Interviewer: What surface does this nanobody cover?

Designer: A largely helical patch of the ImmA/IrrE family metallo-endopeptidase from Listeria monocytogenes, mixing charged, aromatic and aliphatic side chains. Every structure and outcome here comes from a computer prediction, with nothing measured in a lab.

Interviewer: The target sequence is: MEMSEYIQQQIKKLVNIHETRNPFIIAKEKRILVLKEDLGEVYGYYNRVNRIKMIHLNNRFPEERQLFTCAHELCHALIHHDENTPQLSKQTIVSEWKVEKEANYFATQLLIDESHLEHYIDTIDKIISFYGLPEEMKKYL

The starting binder is: EVQLVESGGGLVQAGESLRLSCAASGSMSLLAAMGWYRQPPGKQREGVAAITKAGDTSYAESVKGRFAISKANAKNTVYLQMNSLRPEDTAVYYCKVTKQFSSYWGQGTQVTVSS

Predicted starting complex, target first:
């Protein structure tokens, strides 16, 4: 099964179960702690301590970036749960490592709900702007 | 939690201009776009123009070159400049604010273009 097909199936399952694409709500229902803190230049990261899954978000960044980062780390929490995953940052958001590419694809596809279509927003640049996604996510559209 | 106040509609002759305004109040967190829709008599509501938080604009094909959307970020206000109006532009015009996971509509303002 190709990476994109597998990730799309996982998103479909999550949206069906949780009836939302909001990663904060999904994390809460999956009993994943979401912590907001000052992480310097790091956007966020996932870790697990004593079987408790945690997503750490940098409160220094705009809400749109925190939303994307939450979705990115949610993929680690649900799909890559016991792997060593890197901190997400300006430098690592373009990583070619398989787990980071999967998490970026997952986040982008989870957050895009096609509501942009009714606004005649149909170019990749405008879709990125509409959903507040990082510019680096254009390649996943 | 977003309230929208529209203004600027009215009756005009074909070829004339109107400017619609929509002021938004309340929480603007996770704002994605602001825009204008219209409902012509006896027809379904259709999109007219949208502007994203970053300022990217998009238009329905039928209004390109005649209508211009803009915003004033400090006032959370979106404008629709409608030039070269035609009878087919007659509709109730609605402001819409789109946030991630939610959207809000104004009550509408009538625009009537007579020949």
């Amino acid at each position: 099964m190709e990476m994109s097909e597998y990730i799309q199936q996982q998103i479909k399952k999550l949206v069906n179960i949780h009836e939302t694409r909001n990663p904060f709500i999904i994390a809460k229902e999956k009993r994943i702690l979401v912590l907001k803190e000052d992480l310097g230049e790091v956007y966020g990261y996932y870790n697990r301590v004593n079987r408790i899954k945690m997503i750490h978000l940098n409160n220094r960044f705009p809400e749109e970036r925190q939303l994307f980062t939450c979705a990115h780390e949610l993929c680690h929490a649900l799909i890559h749960h016991d792997e060593n995953t890197p901190q997400l940052s300006k430098q690592t958001i373009v990583s070619e490592w398989k787990v980071e590419k999967e998490a970026n694809y997952f986040a982008t596809q989870l957050l895009i709900d096609e509501s942009h279509l009714e606004h005649y927003i149909d170019t990749i640049d405008k879709i990125i702007s509409f959903y507040g996604l990082p510019e680096e996510m254009k390649k996943y559209l | 939690e977003v309230q929208l106040v529209e203004s600027g509609g009215g009756l005009v002759q074909a070829g004339e201009s109107l400017r619609l305004s929509c002021a938004a109040s309340g929480s603007m967190s996770l704002l994605a776009a602001m825009g204008w829709y219209r409902q012509p008599p006896g027809k379904q509501r259709e999109g007219v123009a949208a502007i994203t938080k970053a300022g990217d604009t998009s238009y329905a094909e039928s209004v390109k070159g005649r209508f211009a959307i803009s915003k004033a970020n400090a006032k959370n206000t979106v404008y629709l400049q409608m030039n070269s109006l035609r009878p087919e532009d007659t509709a109730v015009y609605y402001c819409k604010v789109t946030k991630q996971f939610s959207s809000y509509w104004g009550q509408g303002t009538q625009v009537t273009v007579s020949s």

The first round changes the binder's Leu30 to Asn in CDR1 and Thr57 to Asp in CDR2, two of its binding loops. What happens?

Designer: Predicted affinity decreases. Leu30 rests against the target's Glu63 and Glu64, and Thr57's backbone hydrogen-bonds to target Lys126. The new residues only graze those partners, and either loss could be responsible.

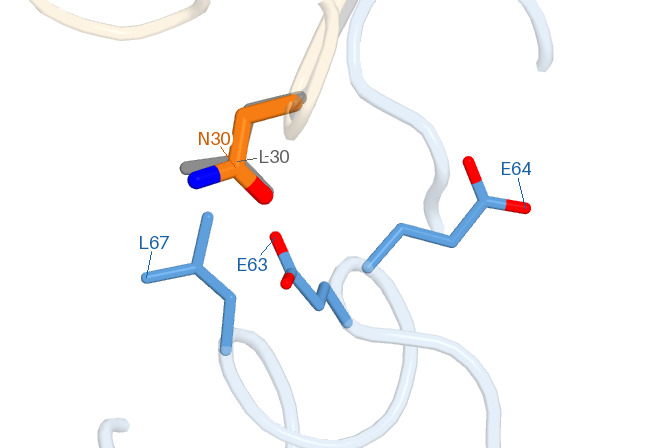
Leu30 to Asn, with the old side chain gray, the new one orange, and target Glu63, Glu64 and Leu67 blue. Throughout, dashed lines are the polar contacts of just the one model drawn; some don't hold up in repeat predictions, and the text doesn't count them.

Interviewer: What about Lys53 to Ser, in CDR2?

Designer: Predicted affinity is about the same. Serine gives up a salt bridge with target Glu64, suggesting that this charge pair contributes little here.

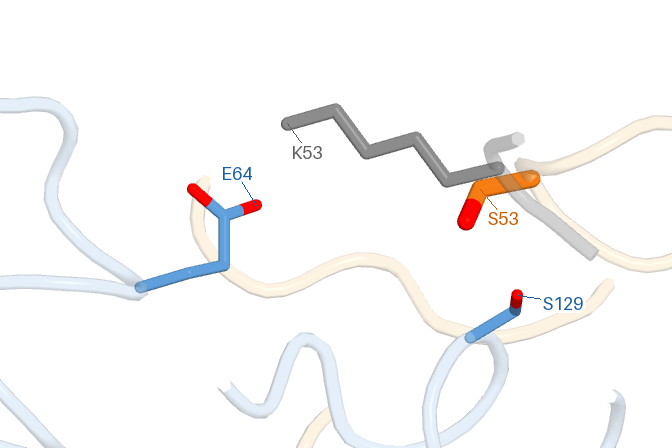
Lys53 to Ser, with target Glu64 and Ser129.

Interviewer: And Ser29 to Asn in CDR1, with Gln100 to Leu in CDR3?

Designer: Predicted affinity hardly moves. Asn29 makes fuller contact with target Glu63. Leu100 stays against target Leu67 but trades a hydrogen bond to the target's Leu111 backbone for contact with its Tyr131. Gains and losses may cancel.

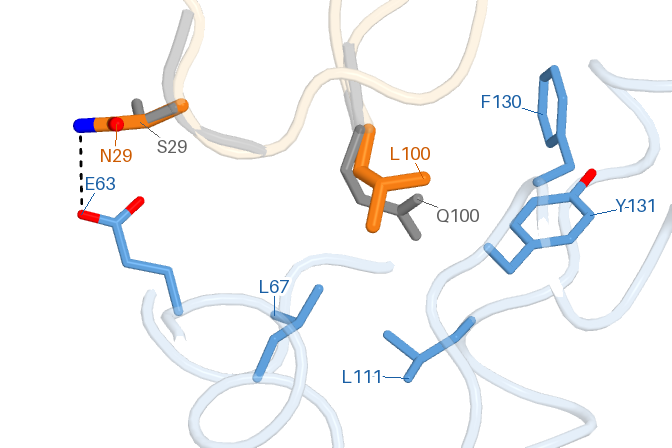
Gln100 to Leu and Ser29 to Asn, with target Glu63, Leu67, Leu111 and Tyr131.

Interviewer: How does Asp56 to Asn in CDR2 fare?

Designer: It is a comparable predicted binder. The neutral amide still lies against target Lys126 but loses the hydrogen bond to target Ser129. Nearby, binder Ser58 gains a hydrogen bond to the target's His119 backbone, while binder Thr52 leaves target Phe130.

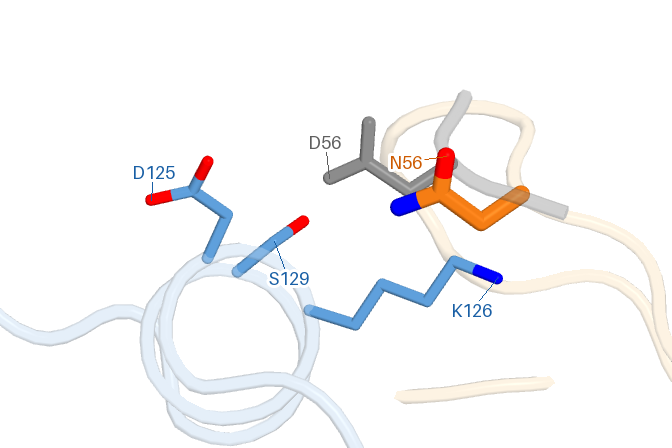
Asp56 to Asn, with target Asp125, Lys126 and Ser129.

Interviewer: Next door, Thr57 to Phe?

Designer: Predicted affinity holds level. The backbone hydrogen bond to target Lys126 disappears and the ring finds no lasting partner, so that bond seems dispensable.

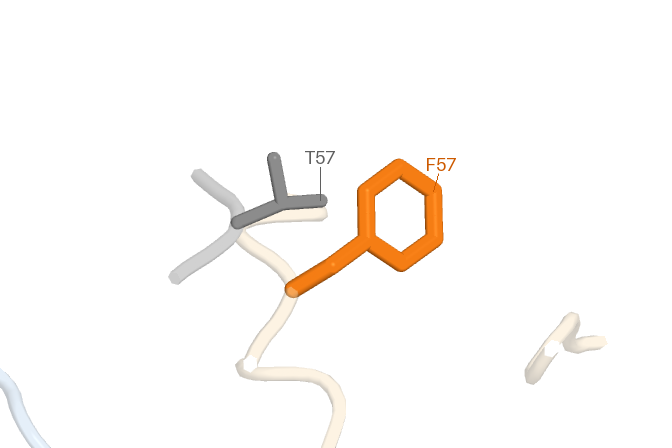
Thr57 to Phe, with no target residue near enough to be drawn.

Interviewer: In CDR3, what does Phe101 to Arg do?

Designer: Predicted affinity decreases sharply. Phenylalanine sits against the target's Arg21, Asn22 and Leu67, whereas with arginine the binder cannot be placed reliably. A flexible, positive side chain probably suits neither that leucine nor the like charge of Arg21.

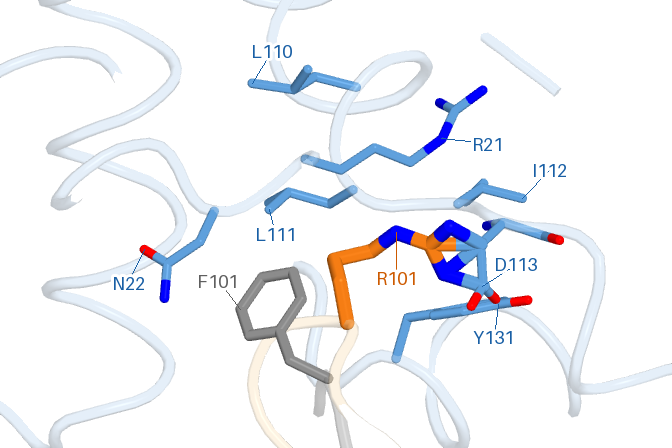
Phe101 to Arg, with target Arg21, Asn22, Leu111 and Asp113.

Interviewer: And Thr52 to Tyr with Ala54 to Met, both in CDR2?

Designer: That is a far poorer predicted binder. Thr52 originally meets target Ser129 and Phe130, and Ala54 just brushes that serine. The variant has no dependable binding arrangement. Crowding is plausible, but neither replacement can be singled out.

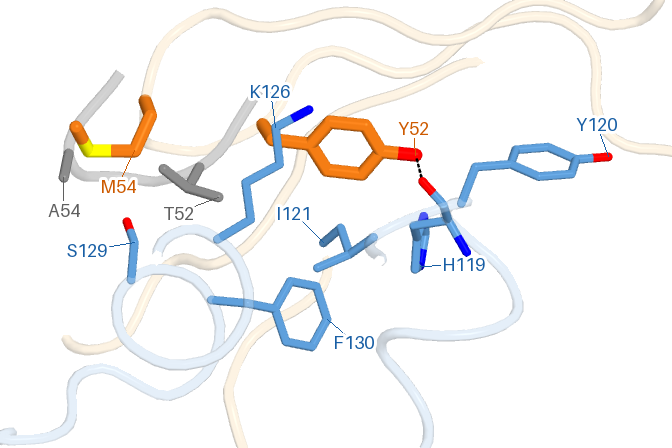
Thr52 to Tyr and Ala54 to Met, with target His119, Lys126, Ser129 and Phe130.

Interviewer: What about Phe101 to Trp?

Designer: Predicted affinity decreases, and the binder's placement is again uncertain. Aromatic character alone seems insufficient: the larger ring may not fit where phenylalanine meets target Arg21, Asn22 and Leu67.

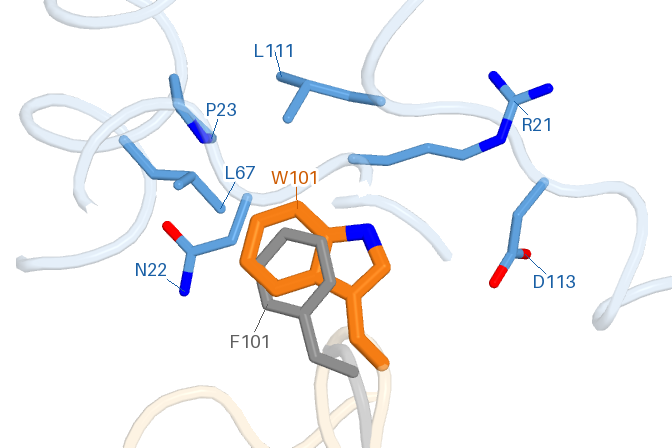
Phe101 to Trp, with target Arg21, Asn22, Pro23 and Leu67.

Interviewer: And Lys53 to Arg?

Designer: Predicted affinity is essentially unchanged. Arginine keeps the salt bridge with target Glu64 and adds hydrogen bonds to the target backbone at Ser129 and Phe130, although binder Thr52 loses contact with Phe130. Extra bonds need not bring a net benefit.

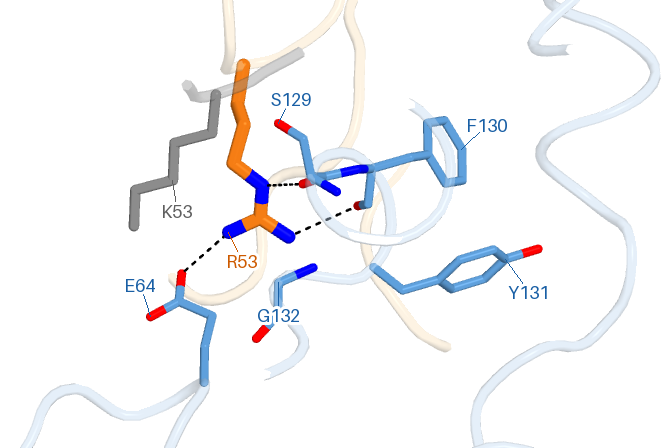
Lys53 to Arg, with target Glu64, Ser129 and Phe130.

Interviewer: How about Ser58 to Tyr, in CDR2?

Designer: It makes a poorer predicted binder. Tyrosine still touches target Tyr120 and Ile121, but leans on target Lys126 without serine's hydrogen bond, and binder Thr52 comes off target Phe130. The ring may be too bulky here.

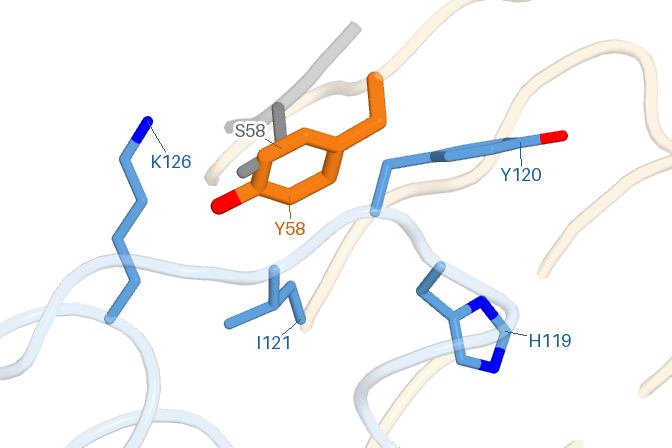
Ser58 to Tyr, with target Tyr120, Ile121 and Lys126.

Interviewer: What follows from Leu31 to Phe in CDR1, with Phe101 to Ile?

Designer: A large decrease in predicted affinity, with no trustworthy model of the complex. Leu31 only skims target Glu64, so the earlier rounds make losing Phe101 the likelier cause, though this pair cannot establish it. The starting sequence remains the best design so far.

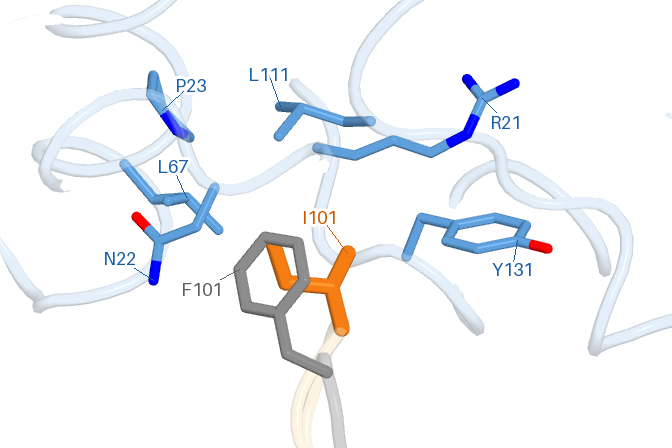
Phe101 to Ile, with target Arg21, Asn22, Pro23 and Leu67.

Interviewer: And Met28 to Leu with Ala32 to Gln, both in CDR1?

Designer: Predicted affinity increases greatly, and this becomes the best design so far. Neither residue at position 28 holds a stable target contact, and Gln32 lies against target Phe130 as alanine does. Elsewhere, binder Asp56 gains a salt bridge with target Lys126. The contacts do not fully explain so large a gain, and neither replacement can take sole credit.

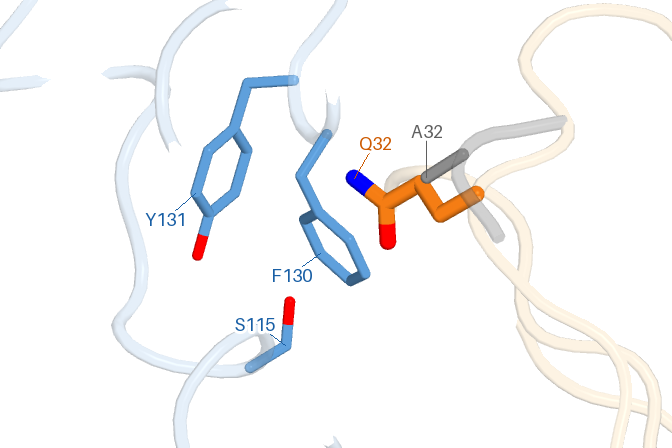
Ala32 to Gln, with target Ser115, Phe130 and Tyr131.

Interviewer: With those carried forward, what does Ser58 to Asn do?

Designer: It gives a better predicted binder. In this background serine touches only target Tyr120. Asparagine keeps that contact, reaches target His119 and hydrogen-bonds to its backbone. A compact amide plausibly adds reach without tyrosine's bulk. Asn58 joins Leu28 and Gln32 in the best design so far.

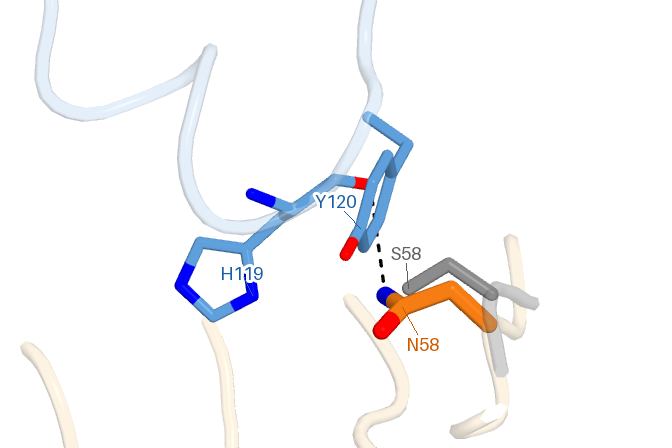
Ser58 to Asn, with target His119 and Tyr120.

Interviewer: From there, Leu30 to Tyr with Ala54 to Tyr?

Designer: Predicted affinity decreases steeply. Tyr30 retains leucine's target partners, Glu63, Glu64 and Leu67, and Tyr54 adds a hydrogen bond to Glu64. However, binder Ser29 loses its packing against Glu63, and binder Asp56 loses target Ile121 and the Lys126 salt bridge. The rings may disturb their neighbours.

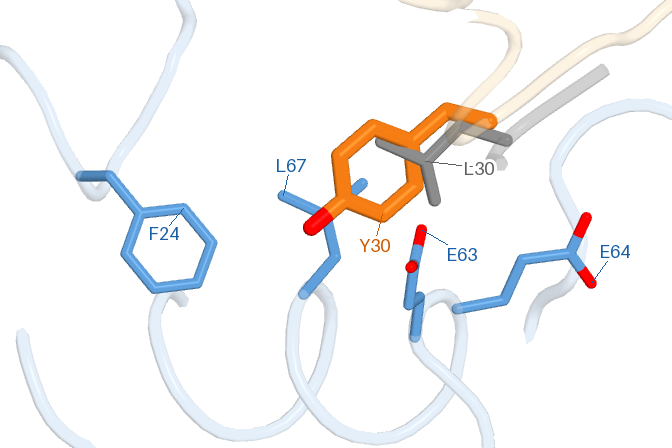
Leu30 to Tyr, with target Phe24, Glu63, Glu64 and Leu67.

Interviewer: What about Leu30 to Asn with Lys53 to Arg?

Designer: The result is a much poorer predicted binder. Asn30 keeps only target Glu64, while Arg53 exchanges the Glu64 salt bridge for a hydrogen bond to the target's Ser129 backbone. Since Arg53 alone is neutral in the starting design, suspicion falls on losing leucine's nonpolar contact.

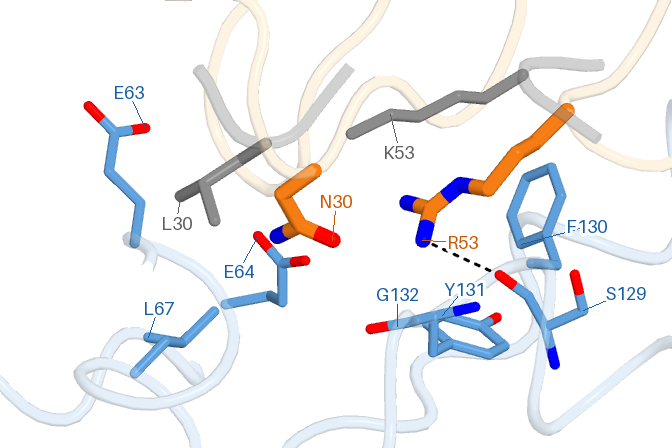
Leu30 to Asn and Lys53 to Arg, with target Glu63, Glu64, Leu67 and Ser129.

Interviewer: And Leu30 to Val by itself?

Designer: Predicted affinity decreases greatly. Valine touches target Glu64 but misses Glu63 and Leu67. Farther away, binder Tyr37 and Asn58 lose their hydrogen bonds to target Glu118 and His119, respectively. This isolates position 30 and suggests that leucine's length and shape matter, beyond simply being nonpolar.

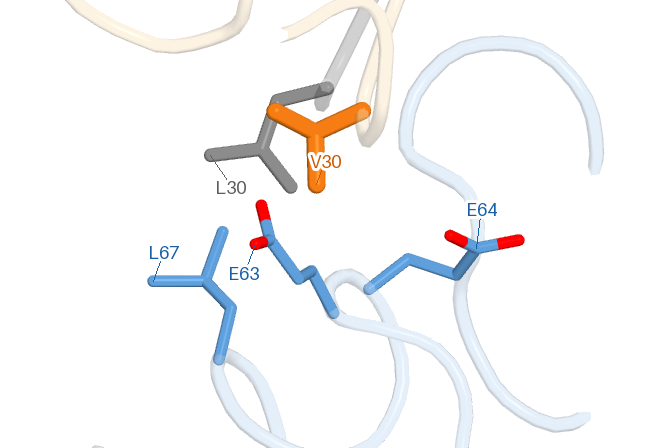
Leu30 to Val, with target Glu63, Glu64 and Leu67.

Interviewer: How does Leu30 to Tyr fare with Lys96 to Phe, in CDR3?

Designer: It is a far poorer predicted binder. Tyr30 again keeps leucine's partners. Phe96 meets target His119 but cannot form lysine's salt bridge with target Glu118, which also loses its hydrogen bond from binder Tyr37. Stranding that acidic group may be costly, though Tyr30 could share the blame.

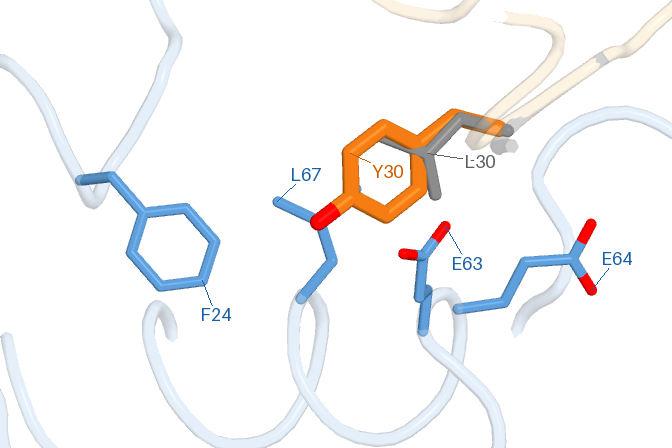
Leu30 to Tyr, with target Phe24, Glu63, Glu64 and Leu67.

Interviewer: And Ala50 to Leu with Thr52 to Val, in CDR2?

Designer: Predicted affinity decreases. Leu50 settles against target His119 and Tyr120, where alanine hardly reaches, and Val52 adds target Ile121 to the existing Phe130 contact. Meanwhile, binder Asp56 and Asn58 lose packing along that stretch, so the new nonpolar contacts may displace more useful ones.

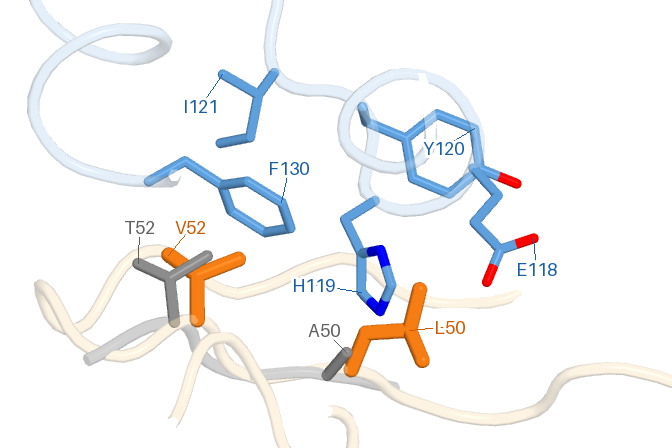
Thr52 to Val and Ala50 to Leu, with target His119, Tyr120, Ile121 and Phe130.

Interviewer: Which design comes out best overall?

Designer: The one carrying Met28 to Leu, Ala32 to Gln and Ser58 to Asn. It is a far better predicted binder than the start, with a confidently modelled interface.

Its sequence is: EVQLVESGGGLVQAGESLRLSCAASGSLSLLQAMGWYRQPPGKQREGVAAITKAGDTNYAESVKGRFAISKANAKNTVYLQMNSLRPEDTAVYYCKVTKQFSSYWGQGTQVTVSS

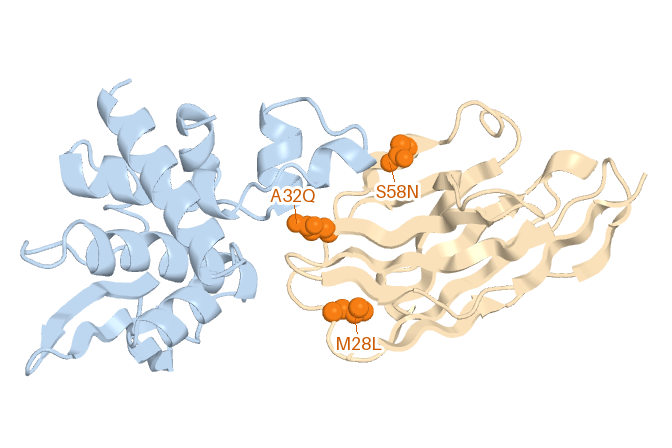
The whole final complex, with the target pale blue, the binder pale orange and side chains that differ from the start as orange spheres.

Interviewer: What does this target want from a binder?

Designer: The predictions favor two precisely shaped nonpolar side chains beside target Leu67: binder Leu30, which also meets target Glu63 and Glu64, and binder Phe101, against target Arg21, Asn22 and Pro23. They also favor Leu28 and Gln32 as a pair, with the glutamine on target Phe130, and a compact amide at binder position 58 for the target's His119 backbone.

The favored design pairs binder Lys96 and Tyr37 with target Glu118, and binder Asp56 with target Lys126, though no round isolates those bonds. Binder positions 53, 56 and 57 tolerate the single replacements tried in the starting design. The predictions argue against replacing Leu30 or Phe101, against a large ring at 58 and, less certainly because the replacements come in pairs, against added bulk at 50, 52 and 54.